Designing a nanobody against small ribosomal subunit protein bS16

Target, bS16: MAVKVRLLRGGRKGSPCYSIVAAASSSPRDGKFFEKLGVYHPMLKSENEKRFVVDEARVLHWFSCGAQPTDRVIKLLLNAKFALPEKIQKKWNLKMTKKTNKPKKKEKTA

Starting nanobody, numbered sequentially along the chain: EVQLVESGGGVVQPGGSLRLSCVASRISESSYYTAWYRQTPGNQRDWLATIYKDGETYYADSVKGRFTVSRDNAKNTVYLQMNSLRPEDTALYYCRDSSNYYWGQGTLVTVSS

Predicted starting complex, target first:
Amino acid sequence: MAVKVRLLRGGRKGSPCYSIVAAASSSPRDGKFFEKLGVYHPMLKSENEKRFVVDEARVLHWFSCGAQPTDRVIKLLLNAKFALPEKIQKKWNLKMTKKTNKPKKKEKTA
Amino acid sequence: EVQLVESGGGVVQPGGSLRLSCVASRISESSYYTAWYRQTPGNQRDWLATIYKDGETYYADSVKGRFTVSRDNAKNTVYLQMNSLRPEDTALYYCRDSSNYYWGQGTLVTVSS
Repeated sequence: MAVKVRLLRGGRKGSPCYSIVAAASSSPRDGKFFEKLGVYHPMLKSENEKRFVVDEARVLHWFSCGAQPTDRVIKLLLNAKFALPEKIQKKWNLKMTKKTNKPKKKEKTA
Repeated sequence: EVQLVESGGGVVQPGGSLRLSCVASRISESSYYTAWYRQTPGNQRDWLATIYKDGETYYADSVKGRFTVSRDNAKNTVYLQMNSLRPEDTALYYCRDSSNYYWGQGTLVTVSS
């Protein structure tokens, strides 16, 4: 069974709040999940420690079981300075390489 | 304040059965789901099964077909029925619900001849 670590939207109109959840890849975005791993309050200021709170050990365990994070989850984890497992970091780095123009005159493009 | 207490663990032979209980310390209608986990020494807790308030269930592949999660709302209790037990099911078993982020003491299941 393929598992995804993703955001689940909640909150009020104009004041979104997210749960970070582990769920089946086949599950709808607003569907049920296996485990809640944290919360993300984008309306809070970046210095507020309650803005993004996640159980790192549970997240890393799900990754070790083969769960795949969405891009939004990866960005949040990297902003929070969490170390990603090697496979996930490599996949993210490859994705970022295709978006960049590091070479002088030729690029790895998509 | 909601605390969950696991019970029902014990020693059983391979192929046997046990039923674990997860009892909330307070009646709570805000409990949206309950999940079961197990842990062996030196490892993190593995997710096993989840049951929602409406009765919908999900299982890890390792236990699907052998374990059944169910609930009794009147007793504020969630059960894990474990059948066809194997030595590799030996672990400390935990439950958590949607309102609680803390781990309890767990209940020990030992499967050995």

All structures and binding effects here come from computation, not from measurement.

Problem. Step 1 is D54N+Y101K. The binder's Asp54, in CDR2, forms a salt bridge with the target's Lys32, and its Tyr101, in CDR3, hydrogen-bonds to the target's Lys36. How does the complex respond?

Solution. Predicted affinity decreases sharply, and no reliable binding mode emerges. Removing a negative charge near one lysine and adding a positive charge near another could both hurt. The parent sequence, meaning the best design so far, stays.

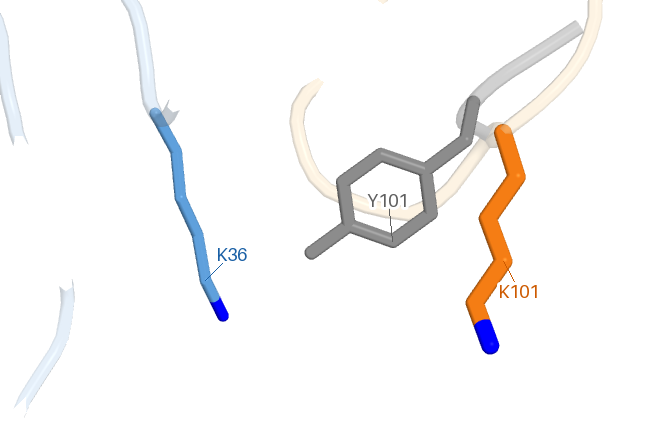
Y101K is overlaid on the parent's pose near target Lys36, with the old side chain gray, the new one orange and target residues blue. Throughout, dashed lines are the polar contacts of just the one model drawn; some don't hold up in repeat predictions, and the text doesn't count them.

Problem. Step 2 is Y52F. Tyr52, in CDR2, rests against target Lys32 and Phe33 and hydrogen-bonds to the Phe33 backbone. What does removing its hydroxyl do?

Solution. It is predicted to destabilize the complex greatly and is discarded. The model finds no dependable pose. Phenylalanine keeps the ring, so the hydrogen bond probably matters.

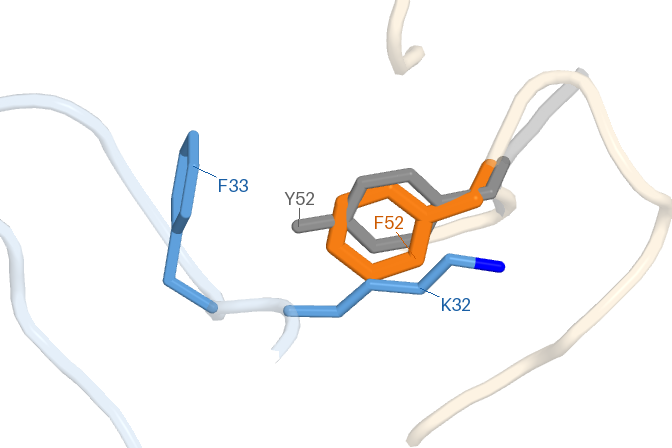
Y52F is overlaid on the parent's pose beside target Lys32 and Phe33.

Problem. Step 3 is D54E+Y58Q+R96E. Asp54 pairs with target Lys32, and Tyr58, also in CDR2, lies against target Lys32 and Phe34. Arg96, in CDR3, bridges to target Glu35 but sits near the like-charged target Arg58. What follows?

Solution. Predicted affinity decreases steeply, the pose is uncertain, and the parent stays. Placing glutamate opposite Glu35 may cause repulsion, though the lost ring or longer acid could also be responsible.

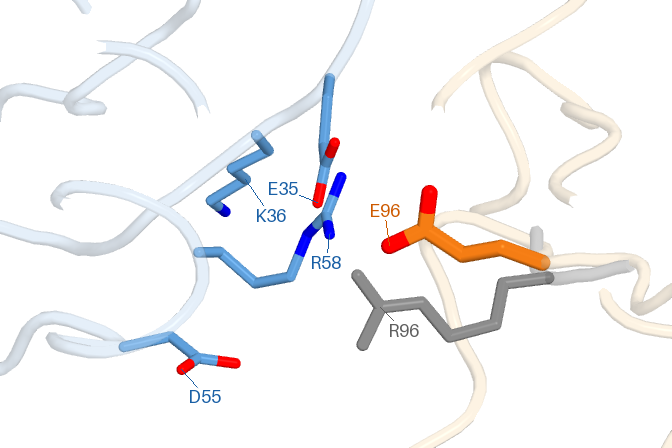
R96E is overlaid on the parent's pose near target Glu35 and Arg58.

Problem. Step 4 is Y33W+Y59A. The binder's Tyr33, in CDR1, contacts target Phe33 and hydrogen-bonds to the backbone of target Lys36. Tyr59, in CDR2, only grazes target Met1. What is the effect?

Solution. The pair is predicted to destabilize the complex severely and is dropped. No convincing pose remains. Tryptophan may be too bulky here, or Tyr59 may support the nanobody's own fold.

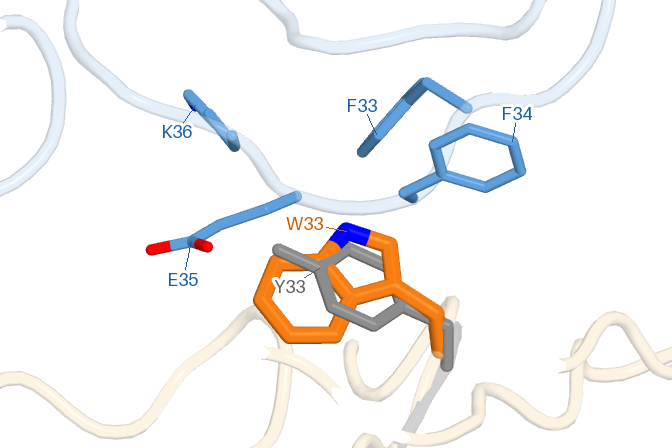
Y33W is overlaid on the parent's pose beside target Phe33 through Lys36.

Problem. Step 5 is Y33F+T50W+Y58H. Tyr33 touches target Phe33 and Lys36, Thr50 in CDR2 hydrogen-bonds to the backbone of target Phe34, and Tyr58 covers target Lys32 and Phe34. How does this set fare?

Solution. The parent stays, as predicted affinity decreases greatly and the binder cannot be placed with confidence. Tryptophan could crowd the strand that the small threonine bonds to, but that mutation is not tested alone.

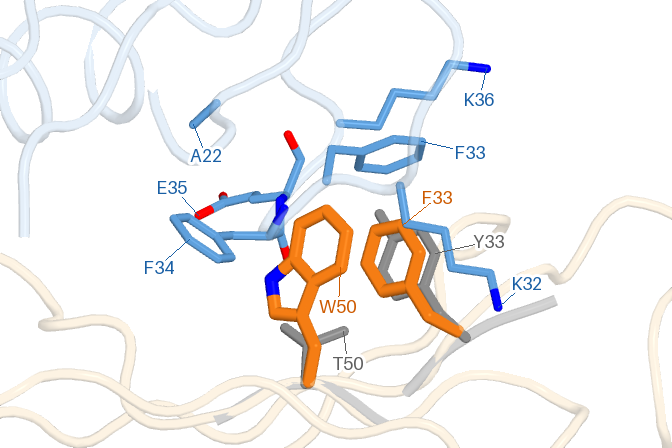
Y33F+T50W is overlaid on the parent's pose along target Lys32 through Lys36.

Problem. Step 6 is S28L+D54N. Ser28, in CDR1, has no lasting target contact, while Asp54 pairs with target Lys32. What happens?

Solution. A large decrease in predicted affinity rules the pair out, and the pose is unresolved. D54N also featured in step 1, which makes the lost charge a suspect without isolating it.

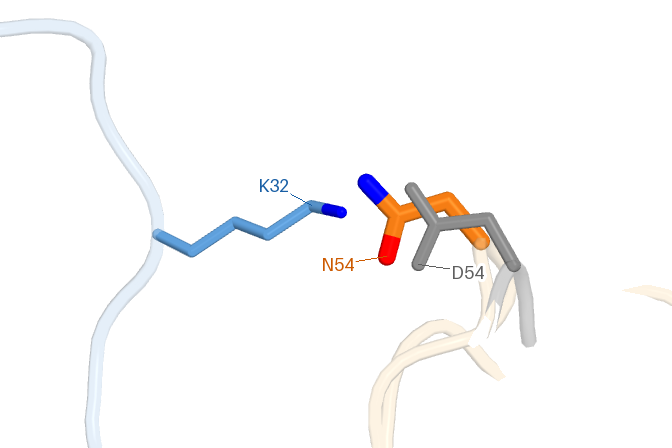
D54N is overlaid on the parent's pose near target Lys32.

Problem. Step 7 is E56D. Glu56, in CDR2, makes another salt bridge to target Lys32. What does a shorter acid do?

Solution. It is predicted to destabilize the complex strongly and is not kept. No trustworthy pose is found. The charge is unchanged, so reach or loop geometry may be involved in this parent.

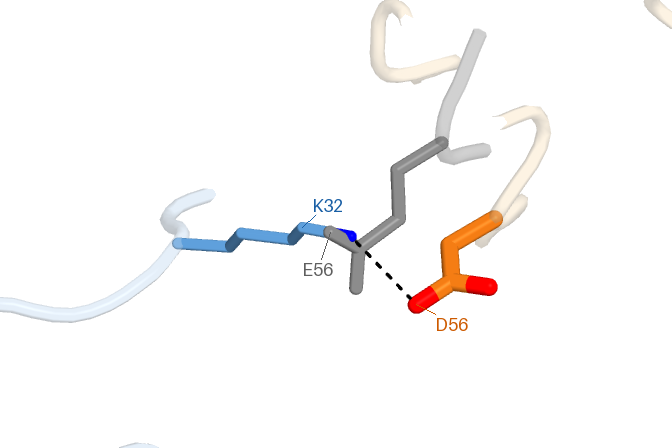
E56D is shown with target Lys32.

Problem. Step 8 is Y33E, replacing the ring that meets target Phe33 and bonds to the Lys36 backbone. How does an acid fare here?

Solution. Predicted affinity decreases drastically, with no settled pose, so Tyr33 stays. Glutamate is probably a poor partner for the nonpolar Phe33, and target Glu35 may repel it.

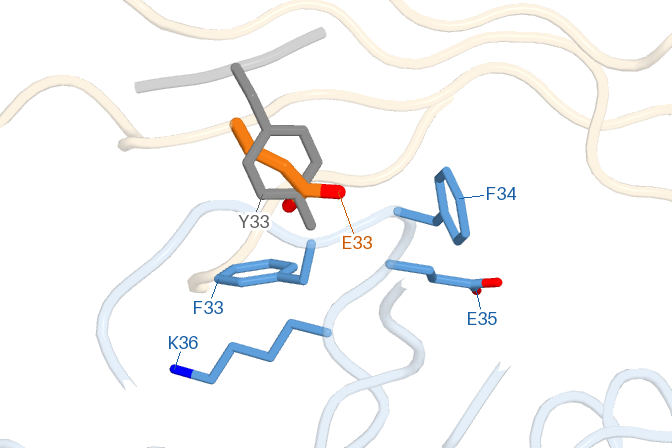
Y33E is shown with target Phe33 through Lys36.

Problem. Step 9 is Y52Q+Y59R. Tyr52 engages target Lys32 and Phe33, whereas Tyr59 just brushes target Met1. What is the result?

Solution. These mutations are predicted to destabilize the complex greatly and are set aside. The binding mode is unclear. Glutamine can hydrogen-bond but lacks tyrosine's reach and flat face; Arg59 may contribute too.

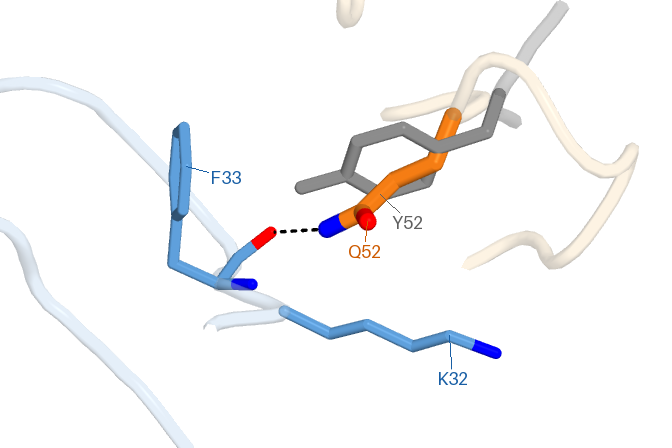
Y52Q is shown with target Lys32 and Phe33.

Problem. Step 10 is Y52R, again exchanging the tyrosine that lies against target Lys32 and bonds to the Phe33 backbone. What does a long, basic side chain do?

Solution. Predicted affinity decreases sharply and no credible pose forms, leaving the parent unchanged. Arginine likely fits the ring's space poorly and repels Lys32.

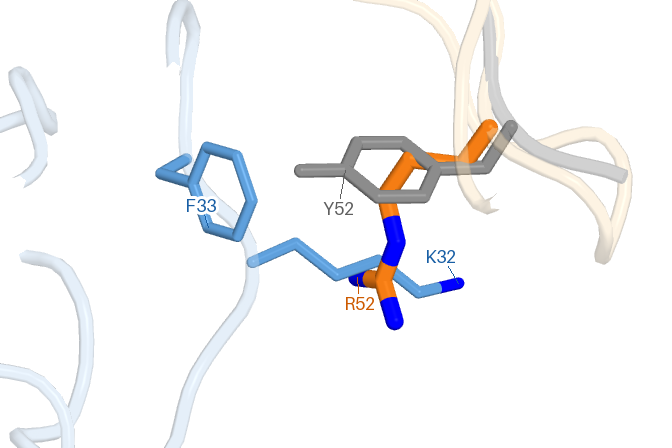
Y52R is overlaid on the parent's pose beside target Lys32 and Phe33.

Problem. Step 11 is S31D. Ser31, in CDR1, makes no persistent contact with the target. What does a charge here do?

Solution. Predicted affinity increases, and this becomes the parent sequence. Asp31 makes no stable contact either, so contacts do not explain the gain. Long-range attraction to this basic target is one possibility.

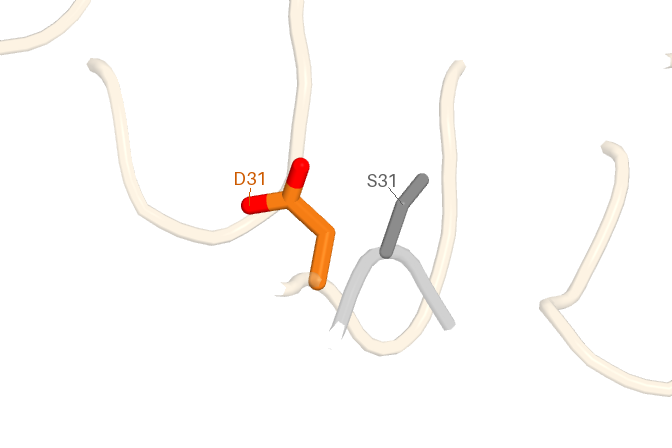
S31D is shown, with no target residue near enough to draw.

Problem. Step 12 applies E56D to the parent carrying Asp31. Glu56 still pairs with target Lys32. What happens in this setting?

Solution. The mutation is predicted to destabilize the complex, and the parent stays. Asp56 presses against Lys32 and keeps the salt bridge, but binder Arg96 loses its bridge to target Glu35. A small shift in pose may account for the cost.

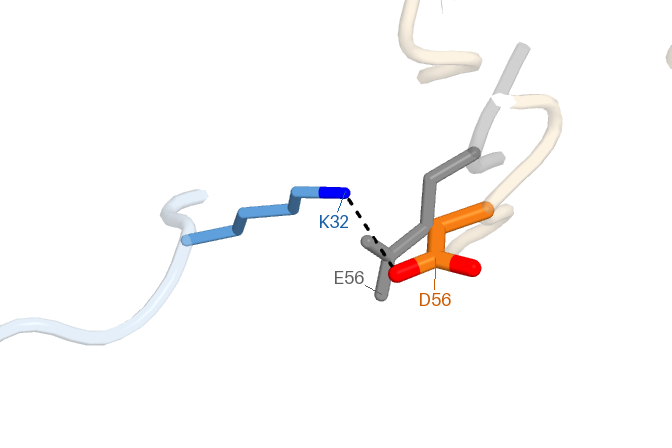
E56D is shown next to target Lys32.

Problem. Step 13 is S28I+T34L+E56D. Ser28 and Thr34, both in CDR1, have no regular target contacts, and Glu56 bridges to target Lys32. How does the combination fare?

Solution. It is predicted to stabilize the complex, and all three mutations enter the parent. Asp56 lies against Lys32 and keeps the bridge, while Ile28 and Leu34 form no lasting target contacts. Since E56D alone was unfavorable, one or both CDR1 mutations probably compensate, perhaps by shaping the loop.

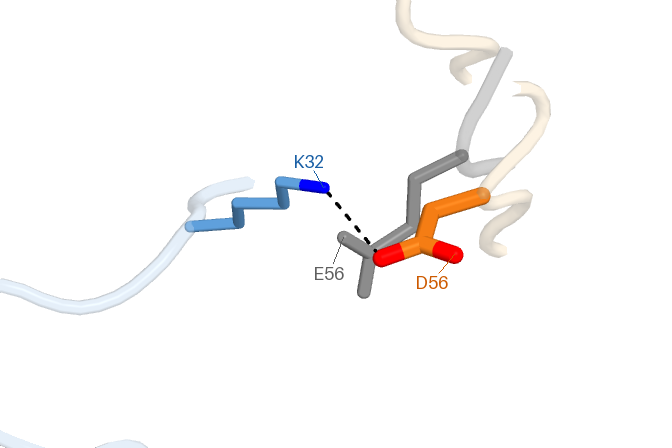
E56D is drawn with target Lys32.

Problem. Step 14 is Y33A+D54Y+Y59L. Tyr33 now rests on target Phe33 and Lys36 and keeps its backbone hydrogen bond. Asp54 pairs with target Lys32, and Tyr59 skims target Met1. What follows?

Solution. Predicted affinity decreases greatly, so the parent is retained. Ala33 and Tyr54 lose steady contact, and Leu59 still only grazes Met1. Binder Ser98 gains a backbone hydrogen bond with target Lys36, and binder Tyr101 reaches target Leu37 and Gly38. These additions apparently cannot replace the lost packing and salt bridge.

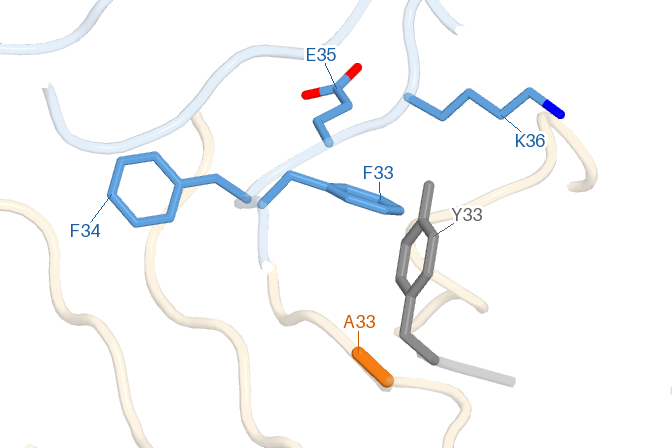
Y33A is shown with target Phe33 through Lys36.

Problem. Step 15 is A35N. Ala35, in CDR1, makes only glancing contact with target Phe34. What does a larger, polar residue do?

Solution. It is predicted to destabilize the complex and is not carried forward. Asn35 does hydrogen-bond to the Phe34 backbone, but stripping water from an amide in a tight space may cost more than the bond returns.

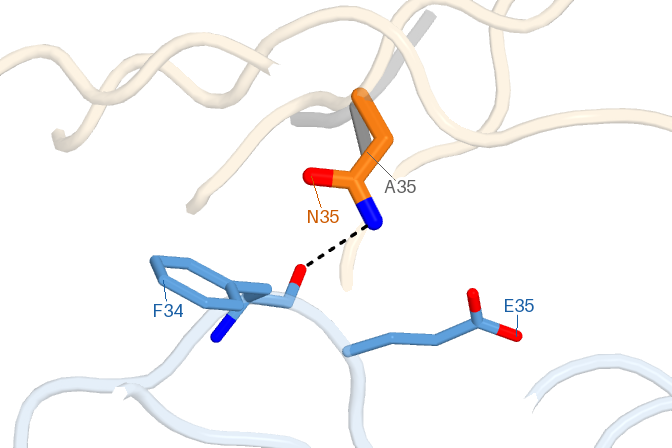
A35N is shown with target Phe34 and Glu35.

Problem. Step 16 is Y33I+T57A. Tyr33 contacts target Phe33 and Lys36, including the backbone hydrogen bond, while Thr57, in CDR2, has no consistent target contact. What is the effect?

Solution. Predicted affinity increases, and both mutations join the parent. Ile33 touches only Phe33, and Ala57 stays uninvolved, so the Lys36 hydrogen bond is dispensable here. Isoleucine may offer a snug nonpolar fit, although the gain cannot be assigned to either mutation.

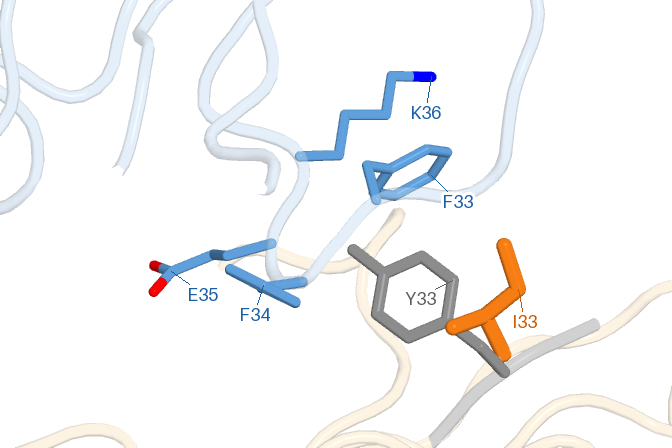
Y33I is shown with target Phe33 through Lys36.

Problem. Step 17 is Y52D+S98V. Tyr52 leans on target Lys32 and bonds to the Phe33 backbone. Ser98, in CDR3, lightly touches target Phe33 and Lys36. How does the complex respond?

Solution. The pair is predicted to destabilize the complex severely and is dropped, with no reliable pose. Aspartate complements Lys32 in charge but is probably too short to do tyrosine's job. Val98 may share the blame.

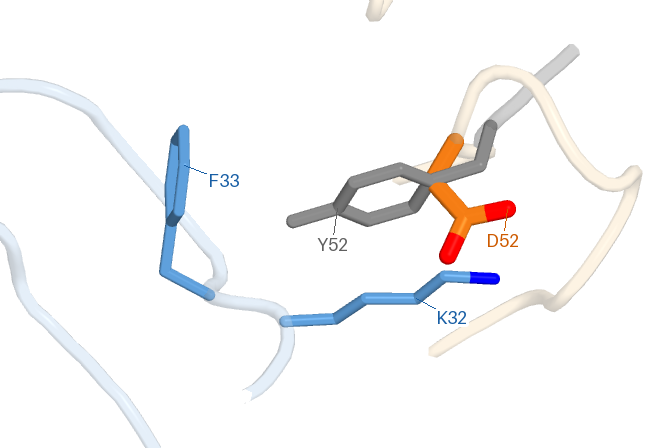
Y52D is overlaid on the parent's pose beside target Lys32 and Phe33.

Problem. Step 18 is R96Y. Arg96 bridges to target Glu35 while lying near target Arg58. What does removing its charge do?

Solution. Predicted affinity decreases sharply, and Arg96 stays. Tyr96 makes no sustained target contact, suggesting that the attraction to Glu35 outweighs any repulsion from Arg58.

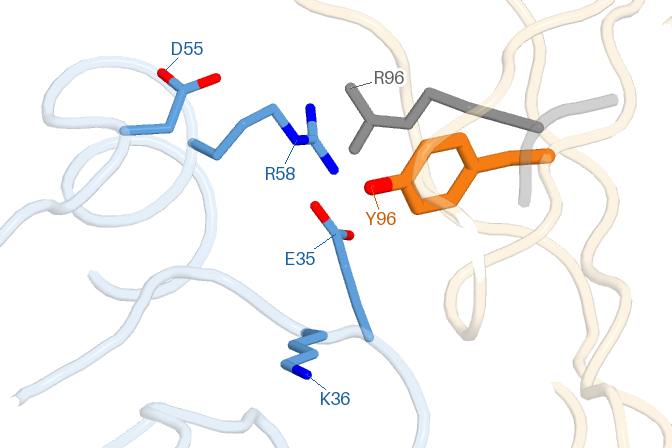
R96Y is shown with target Glu35 and Arg58.

The best design carries S28I+S31D+Y33I+T34L+E56D+T57A. Its interface is modelled with confidence, and its predicted affinity is far above that of the starting nanobody.

Final sequence: EVQLVESGGGVVQPGGSLRLSCVASRIIESDYILAWYRQTPGNQRDWLATIYKDGDAYYADSVKGRFTVSRDNAKNTVYLQMNSLRPEDTALYYCRDSSNYYWGQGTLVTVSS

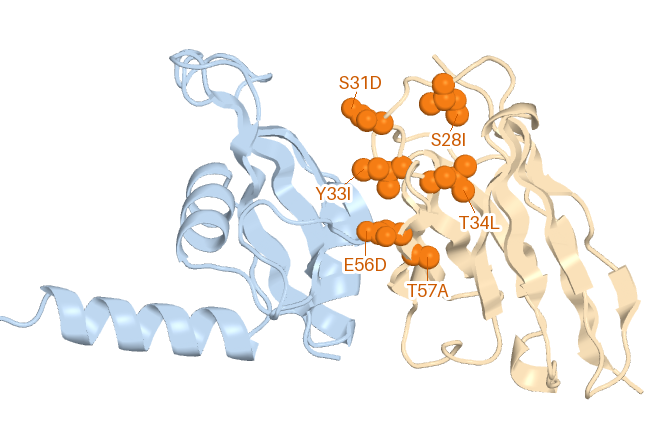
The final complex has the target pale blue and the binder pale orange, with mutated side chains as orange spheres.

The predictions favor a binder that grips the target from Lys32 to Glu35. Target Lys32 is met by acids at binder positions 54 and 56 and by the rings of Tyr52 and Tyr58. The target's Phe33 and Phe34 backbones take hydrogen bonds from Tyr52 and Thr50. Target Phe33 suits a medium-sized nonpolar partner such as Ile33, and target Glu35 calls for the positive charge of Arg96.

The binder's framework supplies contacts that no step tests. Tyr37 meets target Glu35 and Arg58, Trp47 covers target Met1, Phe34 and Trp62, residues 44 to 46 engage target His61, and Asp61 bonds to target Met1.

The predictions argue against replacing binder Tyr52 or Arg96, or placing an acid at 33 or asparagine at 35. Losing Asp54 or enlarging Thr50 also looks risky, though both are tested only in combinations. Every predicted gain includes a mutation outside the direct contacts, so those positions deserve exploration, with each mutation judged in the sequence that carries it.